The target is an ACT domain-containing protein from an Acidobacteriota bacterium.

Target sequence: MPIRLYMPETRYAVASVPLEFYAEVAIRLQAIEGFVSMTRDKEEVTVILAEEDWNSISDAFPGSEAQTHRRMIRFDTVLDFSVVGFISEISRALADADISILSISTYKTDAVLVHESRFDDAVNAVKRALITLNFTHLAQH

Starting binder sequence: SDPNVEDYTAHFTDEDGNEYVVDARFDTRRREIVEARVREARFYERPPDEPPNNYWEIEITRRPRQ

The predicted pose of the binder on its target:
């Protein structure tokens, strides 16, 4: 069974939007066709989306802050997520390389965001970790 | 003859669409590759209009012990 990484060319933004704008942010996000993640808690609304999409709406939300120039590494198989310690091994490899990440999980996938300046190093660290984990899993079964 | 070293074949495709077959020996105790040899490589010439595929893929299978 293959392991697949998806690494789009897209740059991503991670934005913090004041809670008072929650309803308007939600409406504007409906028009965006690409990847969108929105999380609301008692402190803020966090939005993750393509940088170009953020730039198209950000003027409506004074007081927002954003980190930009992020690249995504997505783990494109559900079966890898049933392996105990999968995301832990990936996160440790990136931490050992001194690469800061933001983890994103959906029901079917996990991904990490890294700064574009660290993307090539991050991809190499992830590939090495996946290869080792794959060999280790096969040796046990 | 090392009981912790096992033989594997890896088929992988890089982000440019190049395909590789690699024979590898893996030390299960040390969790490291102790030998790897590219058996086959096929290079892909991307047409000018074709976008990057943005995928890296690997499939590893165990070879039977002898």
């Amino acid at each position: 069974m293959p392991i697949r990484l998806y690494m789009p060319e897209t740059r991503y933004a991670v934005a913090s939007v004041p809670l008072e704008f929650y309803a308007e942010v939600a409406i504007r996000l409906q028009a965006i066709e690409g990847f969108v993640s929105m999380t609301r808690d008692k402190e803020e609304v966090t939005v993750i989306l393509a940088e170009e999409d953020w730039n198209s709406i950000s003027d409506a939300f004074p007081g927002s802050e954003a980190q930009t120039h992020r690249r995504m590494i997505r783990f494109d198989t559900v079966l890898d997520f049933s392996v105990v310690g999968f995301i832990s091994e990936i996160s440790r490899a990136l931490a050992d390389a001194d690469i800061s990440i933001l983890s994103i999980s959906t029901y079917k996938t996990d991904a990490v965001l890294v700064h574009e300046s660290r993307f090539d190093d991050a991809v190499n660290a992830v590939k090495r970790a996946l290869i080792t984990l794959n060999f280790t899993h096969l040796a046990q079964h | 003859s090392d009981p912790n070293v096992e033989d594997y074949t890896a088929h992988f495709t890089d982000e440019d669409g190049n395909e590789y077959v690699v024979d590898a020996r893996f030390d299960t105790r040390r969790r490291e590759i102790v030998e790897a040899r590219v058996r086959e490589a096929r290079f892909y010439e991307r047409p000018p209009d074709e976008p990057p595929n943005n995928y890296w893929e690997i499939e590893i299978t165990r070879r039977p012990r002898q």

All structures and binding outcomes below are computational predictions, not measurements.

## Candidate 1: F43L

The binder's Phe43 sits in a loop and has no consistent contact with the target. With F43L, predicted affinity is essentially unchanged. Leucine makes no lasting contact either, and although binder Glu59 loses its packing against target Met1, that seems to matter little. The starting design remains the parent, the design on which the next candidate is built.

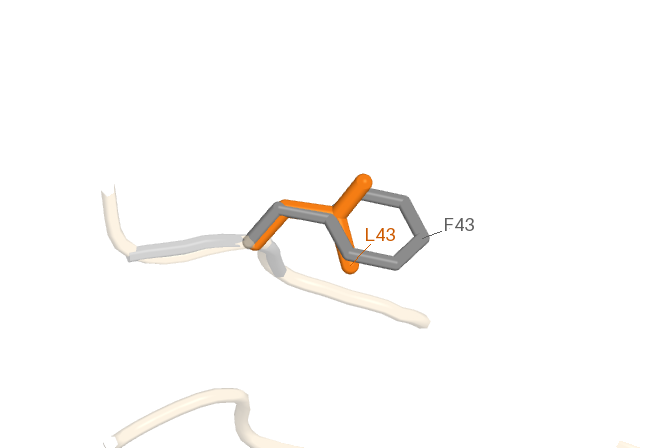
F43L has no target residue near enough to draw; in the close-ups, the old side chain is gray, the new one orange and target residues blue. In every panel, a dashed line is a polar contact in that particular model; the text goes by what most predictions agree on, which may be fewer bonds.

## Candidate 2: R31V+P52R+W56M+I60F

In the binder, Arg31 touches target Thr132 and hydrogen-bonds to Thr136, while Pro52 grazes target Glu9. On the binder's fourth strand, Trp56 pairs backbones with target Leu5 and packs against Leu5, Lys127 and Ile131, and Ile60 rests on target Asn134, Phe135 and Leu138.

The candidate ranks far worse and has no reliable docked position. Shrinking the tryptophan and enlarging the isoleucine may spoil the hydrophobic fit, but the four replacements cannot be separated.

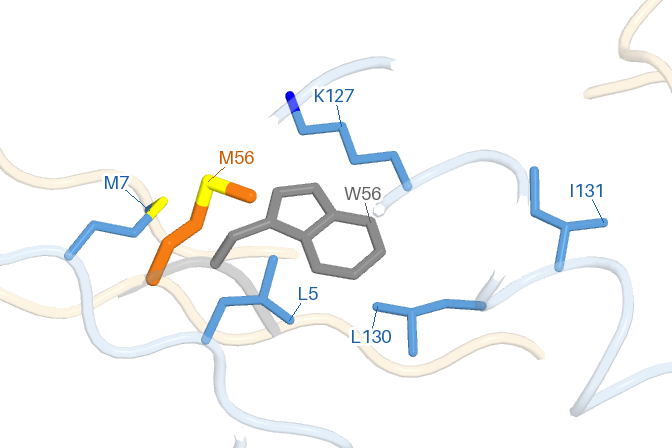
W56M is shown with target Leu5, Met7, Lys127, Leu130 and Ile131.

## Candidate 3: P47R

Pro47 is a binder loop residue with no stable target contact. The candidate ranks level with the parent and is not kept. Arginine finds no partner, which probably explains why the added charge makes no difference.

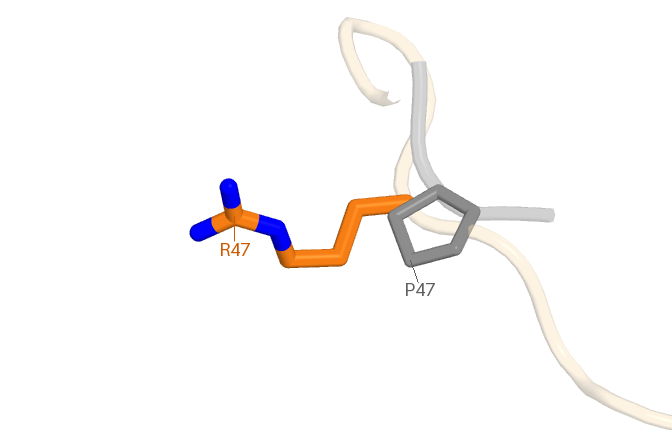
P47R is shown with no target residue in drawing range.

## Candidate 4: E15H+Y55F+I58M+R62Q

Binder Glu15 lies against target Met7 and forms a salt bridge with Lys127, and binder Tyr55 covers target Arg4 and Tyr6. The binder's Ile58 pairs backbones with target Ile3 and touches Ile131, while its Arg62 hydrogen-bonds to the backbone of target Leu138 and Ala139.

This combination underperforms in silico. Phe55 keeps the tyrosine's contacts, Met58 adds packing on target Ile3, Leu130 and Asn134, and binder Phe12 gains target Ile131. However, His15 disengages, Gln62 only brushes the target, and binder Trp56, Glu57 and Glu59 lose some packing. Giving up the salt bridge and Arg62's hydrogen bonds plausibly outweighs the gains.

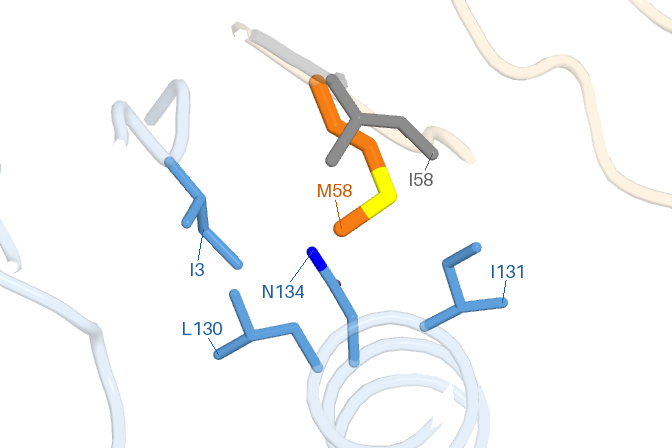
I58M is shown with target Ile3, Leu130, Ile131 and Asn134.

## Candidate 5: P52N+N54L+Y55I+T61L

Binder Asn54 packs along target Tyr6, Met7 and Pro8, with a backbone hydrogen bond to Met7, and neighboring Tyr55 lies on target Arg4 and Tyr6. The binder's Pro52 and Thr61 only skim target Glu9 and Leu138, respectively.

These replacements are predicted to impair binding. Leu54 keeps the backbone bond but packs on target Met7 and Glu9, and Ile55 retains only target Arg4. Asn52 has no regular contact and Leu61 stays marginal. Both positions 54 and 55 have let go of target Tyr6, a likely contributor to the decline.

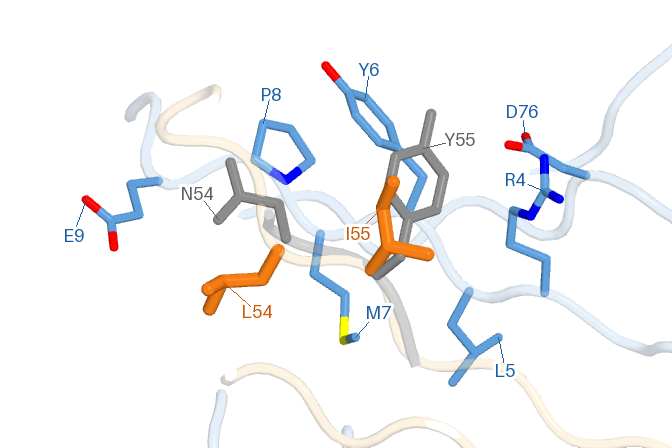
N54L and Y55I are shown with the target stretch from Arg4 to Glu9, and Asp76.

## Candidate 6: E40D+N54P+I58M+T61E

Binder Glu40 has no consistent target contact, and Thr61 just reaches target Leu138. The binder's Asn54 contacts target Tyr6, Met7 and Pro8, and its Ile58 pairs with the backbone of target Ile3 while touching Ile131.

The candidate outperforms the parent in silico and takes its place. Pro54 preserves the packing on target Tyr6 and the backbone bond to Met7. Met58 keeps its backbone pairing and packs among target Ile3, Leu130, Ile131 and Asn134, while Asp40 and Glu61 remain peripheral. Binder Phe12 again gains target Ile131, although binder Arg31, Trp56 and Glu57 lose packing on target Thr132, Ile131 and Pro2, respectively.

Flexible methionine may fill the space between the target's strand and helix better, and proline may stiffen the approach to the binder's fourth strand. Neither is isolated, and candidate 4 shows that Met58 does not guarantee a gain.

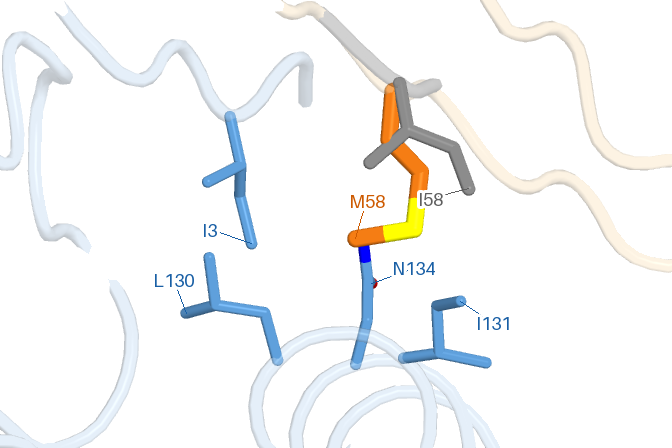
I58M is shown among target Ile3, Leu130, Ile131 and Asn134.

## Candidate 7: F26Y+R31N+Y55R+I60F

In the new parent, binder Phe26 lies against target Phe135 and Thr136, and binder Arg31 also touches Thr136. The binder's Tyr55 covers target Arg4 and Tyr6, and its Ile60 meets target Asn134, Phe135 and Leu138.

The candidate ranks far worse, with no dependable model of the complex. Arginine at 55 might repel target Arg4, and the added bulk at 26 and 60 might crowd target Phe135. I60F also appeared in candidate 2, but likewise in company.

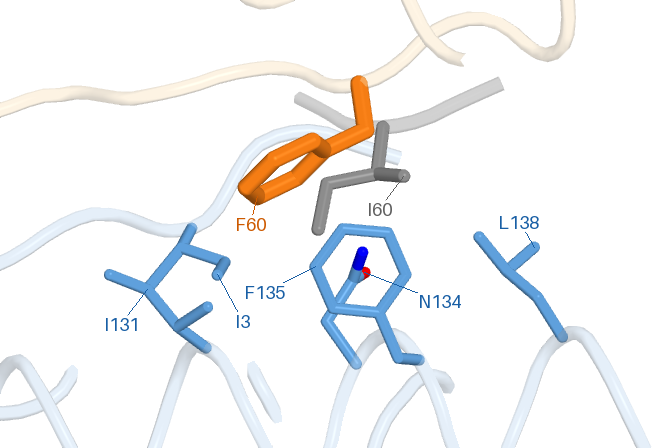
I60F is shown with target Ile3, Ile131, Asn134, Phe135 and Leu138.

## Candidate 8: F26L+R31Y+E57Q+M58W

Binder Phe26 and Arg31 both touch target Thr136, with Phe26 also on target Phe135. Binder Glu57 forms a salt bridge with target Arg4, and binder Met58 nestles among target Ile3, Leu130, Ile131 and Asn134.

Predicted affinity decreases sharply, and the binder's placement becomes uncertain. Tryptophan may be too large and rigid for the methionine's space, and glutamine cannot form the salt bridge, though the other replacements could be just as responsible.

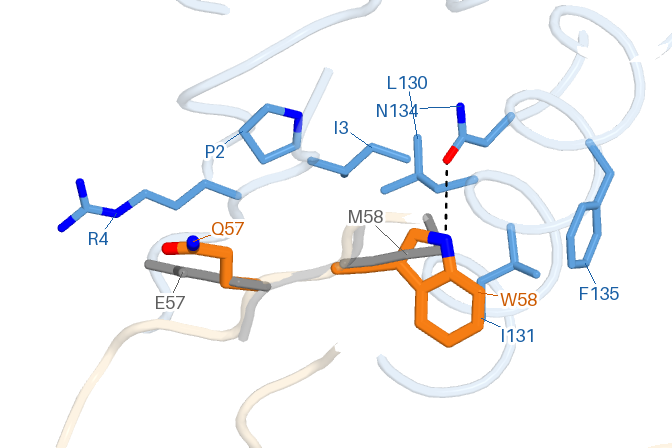
M58W and E57Q are shown with target Pro2, Ile3, Arg4, Leu130, Ile131, Asn134 and Phe135.

## Candidate 9: D49G

Asp49 lies in a binder loop without a persistent target contact. D49G leaves predicted binding about where it was, so the parent stays. Glycine is equally uninvolved, suggesting that the interface does not need this side chain.

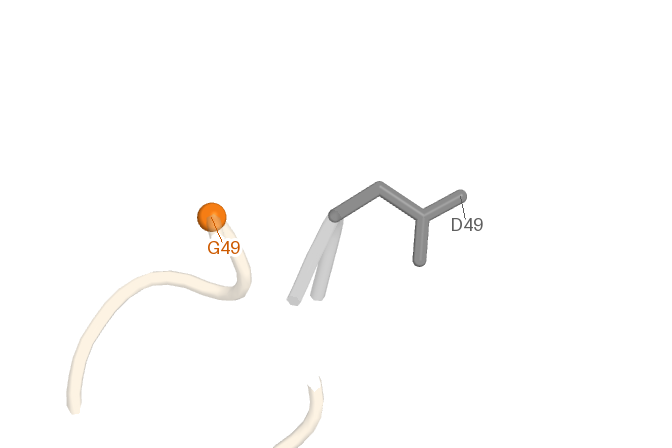
D49G is shown without any nearby target residue.

## Candidate 10: E59R

Binder Glu59, on the fourth strand, packs against target Met1 and Pro2. Reversing its charge neither improves nor impairs predicted binding, and the replacement is not kept. Arg59 retains Pro2 and loses Met1. As in candidate 1, packing on the target's first residue looks dispensable.

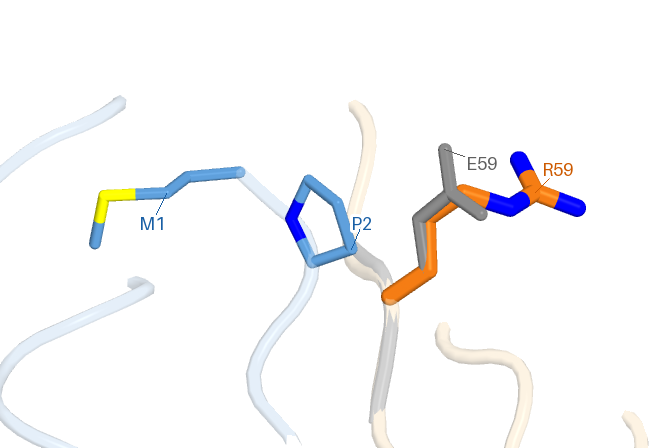
E59R is shown beside target Met1 and Pro2.

## Candidate 11: E6Q+F12A+F26T+R31Y

All four binder residues face the target's helix: Glu6 grazes Ala139, Phe12 packs on Ile131, Phe26 on Phe135 and Thr136, and Arg31 on Thr136.

The candidate underperforms badly in silico and yields no trustworthy binding pose. Exchanging both phenylalanines for small residues probably strips away much of the hydrophobic surface that meets the helix. Arg31 has been replaced in every collapse so far, but never alone, so its role is unresolved.

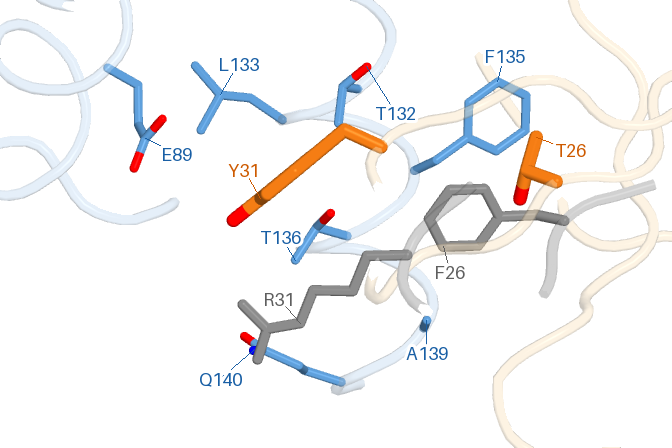
R31Y and F26T, overlaid on the parent's pose, are shown with target residues including Thr132, Phe135, Thr136 and Ala139.

## Candidate 12: N53S

Binder Asn53, in the loop just before Pro54, has no regular contact with the target. N53S ranks better and becomes the parent. Serine makes no lasting contact either, so the contacts do not explain the gain; an effect on loop shape is one possibility.

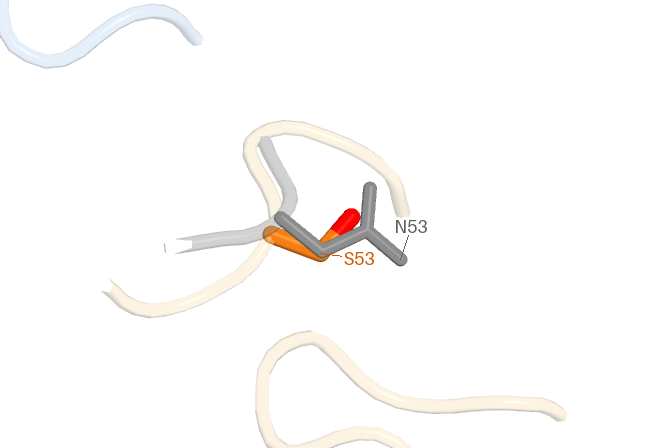
N53S is shown with no target residue close enough to include.

## Candidate 13: P54K

Binder Pro54 rests on target Tyr6 and makes a backbone hydrogen bond with target Met7. With lysine here, predicted affinity decreases. Lys54 keeps both interactions and even adds target Pro8, so lost contacts are not the explanation. Proline's restraint on the backbone may be what counts, which would fit its presence in candidate 6.

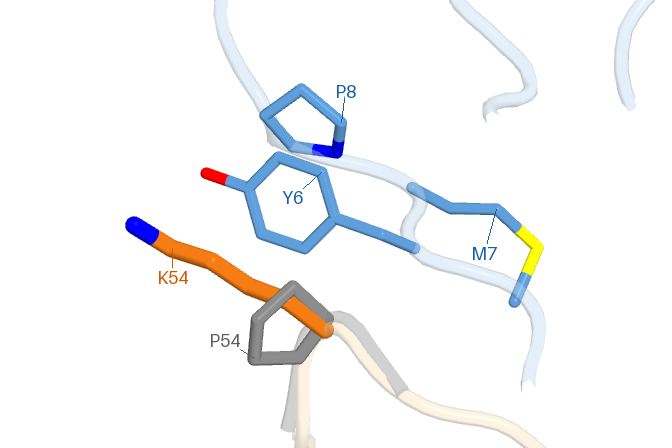
P54K is shown with target Tyr6, Met7 and Pro8.

## Candidate 14: F43L

This replacement returns on the current parent, where binder Phe43 still has no stable target contact. The ranking again holds steady, and phenylalanine stays. Leucine also remains out of contact, consistent with a position that contributes little to the interface.

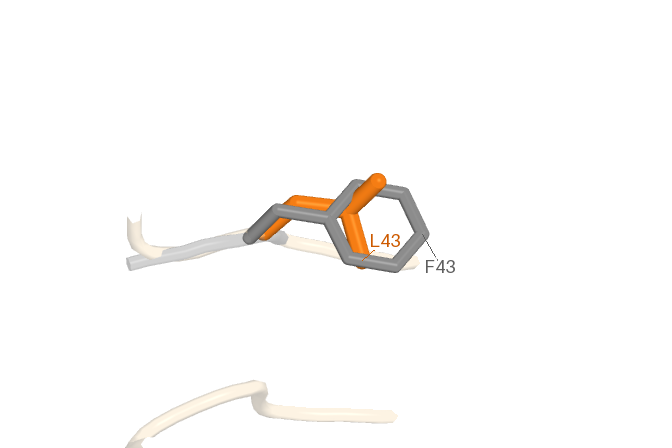
F43L is shown with no target residue within drawing distance.

## Candidate 15: E57D

Binder Glu57 packs against target Arg4 in this parent. The shorter acid performs about equally in silico and is not adopted. Asp57 keeps the packing and forms a salt bridge with Arg4, while binder Ile60 gains a backbone hydrogen bond to target Met1. Glutamate makes the same bridge in the previous parent, so the two acids may simply be interchangeable.

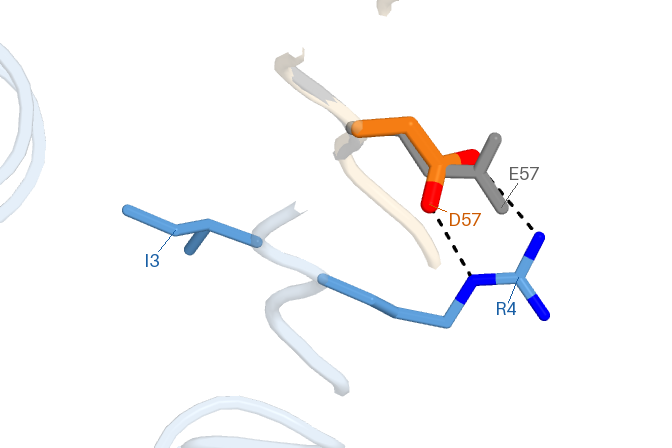
E57D is shown with target Ile3 and Arg4.

## Candidate 16: T28A

Thr28, in a binder loop, packs against target Ala139 at the end of the helix. T28A is predicted to improve binding and is carried forward. Ala28 only brushes Ala139, while binder Phe26 now packs on it. Removing a branched, polar side chain may let the helix settle more comfortably against the binder.

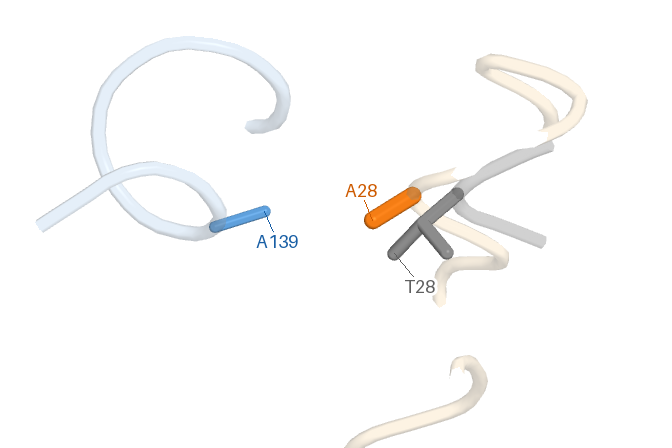
T28A is shown next to target Ala139.

## Candidate 17: F12Y

Binder Phe12, on the first strand, packs against target Ile131. Adding a hydroxyl to its ring makes the candidate rank far worse. Tyr12 has no sustained target contact, and binder Met58 loses its packing on target Ile3 and Leu130. The hydroxyl probably fits poorly in this nonpolar spot, displacing the ring and disturbing the packing nearby.

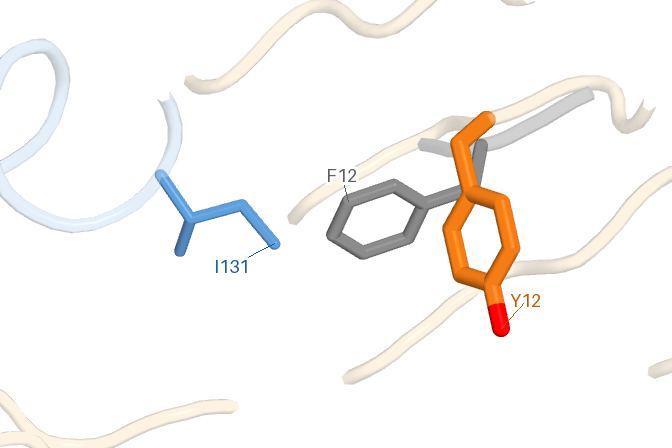
F12Y is shown with target Ile131.

## Candidate 18: I33V+Y55D+W56V+E57V

Binder Ile33 touches target Phe135. On the binder's fourth strand, Tyr55 covers target Arg4 and Tyr6, Trp56 pairs with target Leu5 and packs on Leu5, Lys127 and Ile131, and Glu57 forms a salt bridge with target Arg4.

Predicted affinity falls steeply, and no convincing complex emerges. Although valine suits a strand, these replacements remove both aromatic side chains and Glu57's salt bridge, probably leaving too little to support the backbone pairing. Their individual shares are unknown.

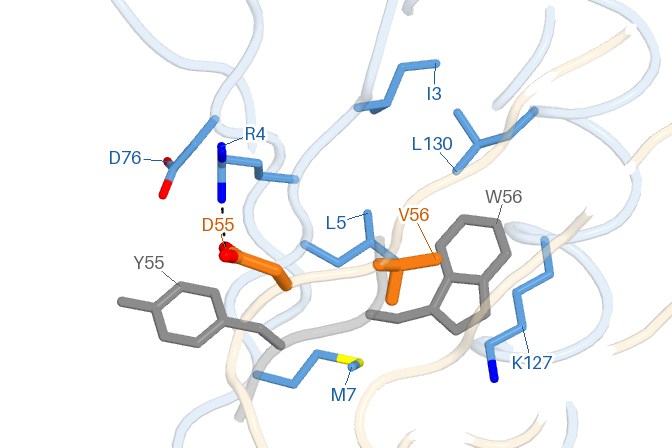
W56V and Y55D are shown with target residues including Arg4, Leu5, Met7, Lys127 and Leu130.

## The best design and what the target wants

Candidate 16 is the best overall, carrying T28A+E40D+N53S+N54P+I58M+T61E. It ranks far better than the starting design, and its interface is predicted with confidence.

Final binder sequence: SDPNVEDYTAHFTDEDGNEYVVDARFDARRREIVEARVRDARFYERPPDEPPSPYWEMEIERRPRQ

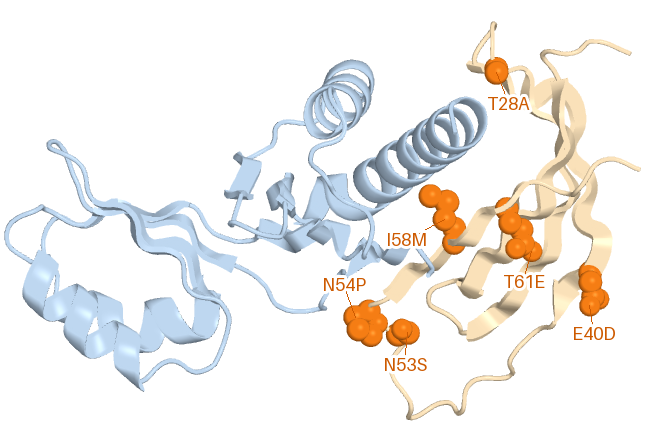
The whole final complex is shown with the target pale blue, the binder pale orange and side chains that differ from the start as orange spheres.

The predictions favor a binder that pairs with the target's N-terminal strand while covering the neighboring helix with hydrophobic side chains. Binder positions 54, 56 and 58 make backbone hydrogen bonds to target Met7, Leu5 and Ile3. Along this stretch, the favored side chains are proline at 54, an aromatic ring at 55 over target Arg4 and Tyr6, tryptophan at 56, either acid at 57 facing target Arg4, and methionine at 58 reaching target Leu130 and Ile131.

On the helix, target Ile131 is best met by binder Phe12, and target Phe135 by the binder's Tyr8, Ala24, Phe26, Ile33 and Ile60. Small alanine is preferred to threonine at binder position 28, and serine to asparagine at 53. Binder Glu15, bridging to target Lys127, and Arg62, bonding to the backbone of target Leu138, look worth keeping. The replacements tried at binder positions 43, 47, 49 and 59 make little difference.

The clearest things to avoid, according to single replacements, are tyrosine at binder position 12 and lysine at 54. Combined replacements also caution against shrinking Phe26, Tyr55 or Trp56 and against bulky rings at 58 or 60, though they do not establish the cost of each.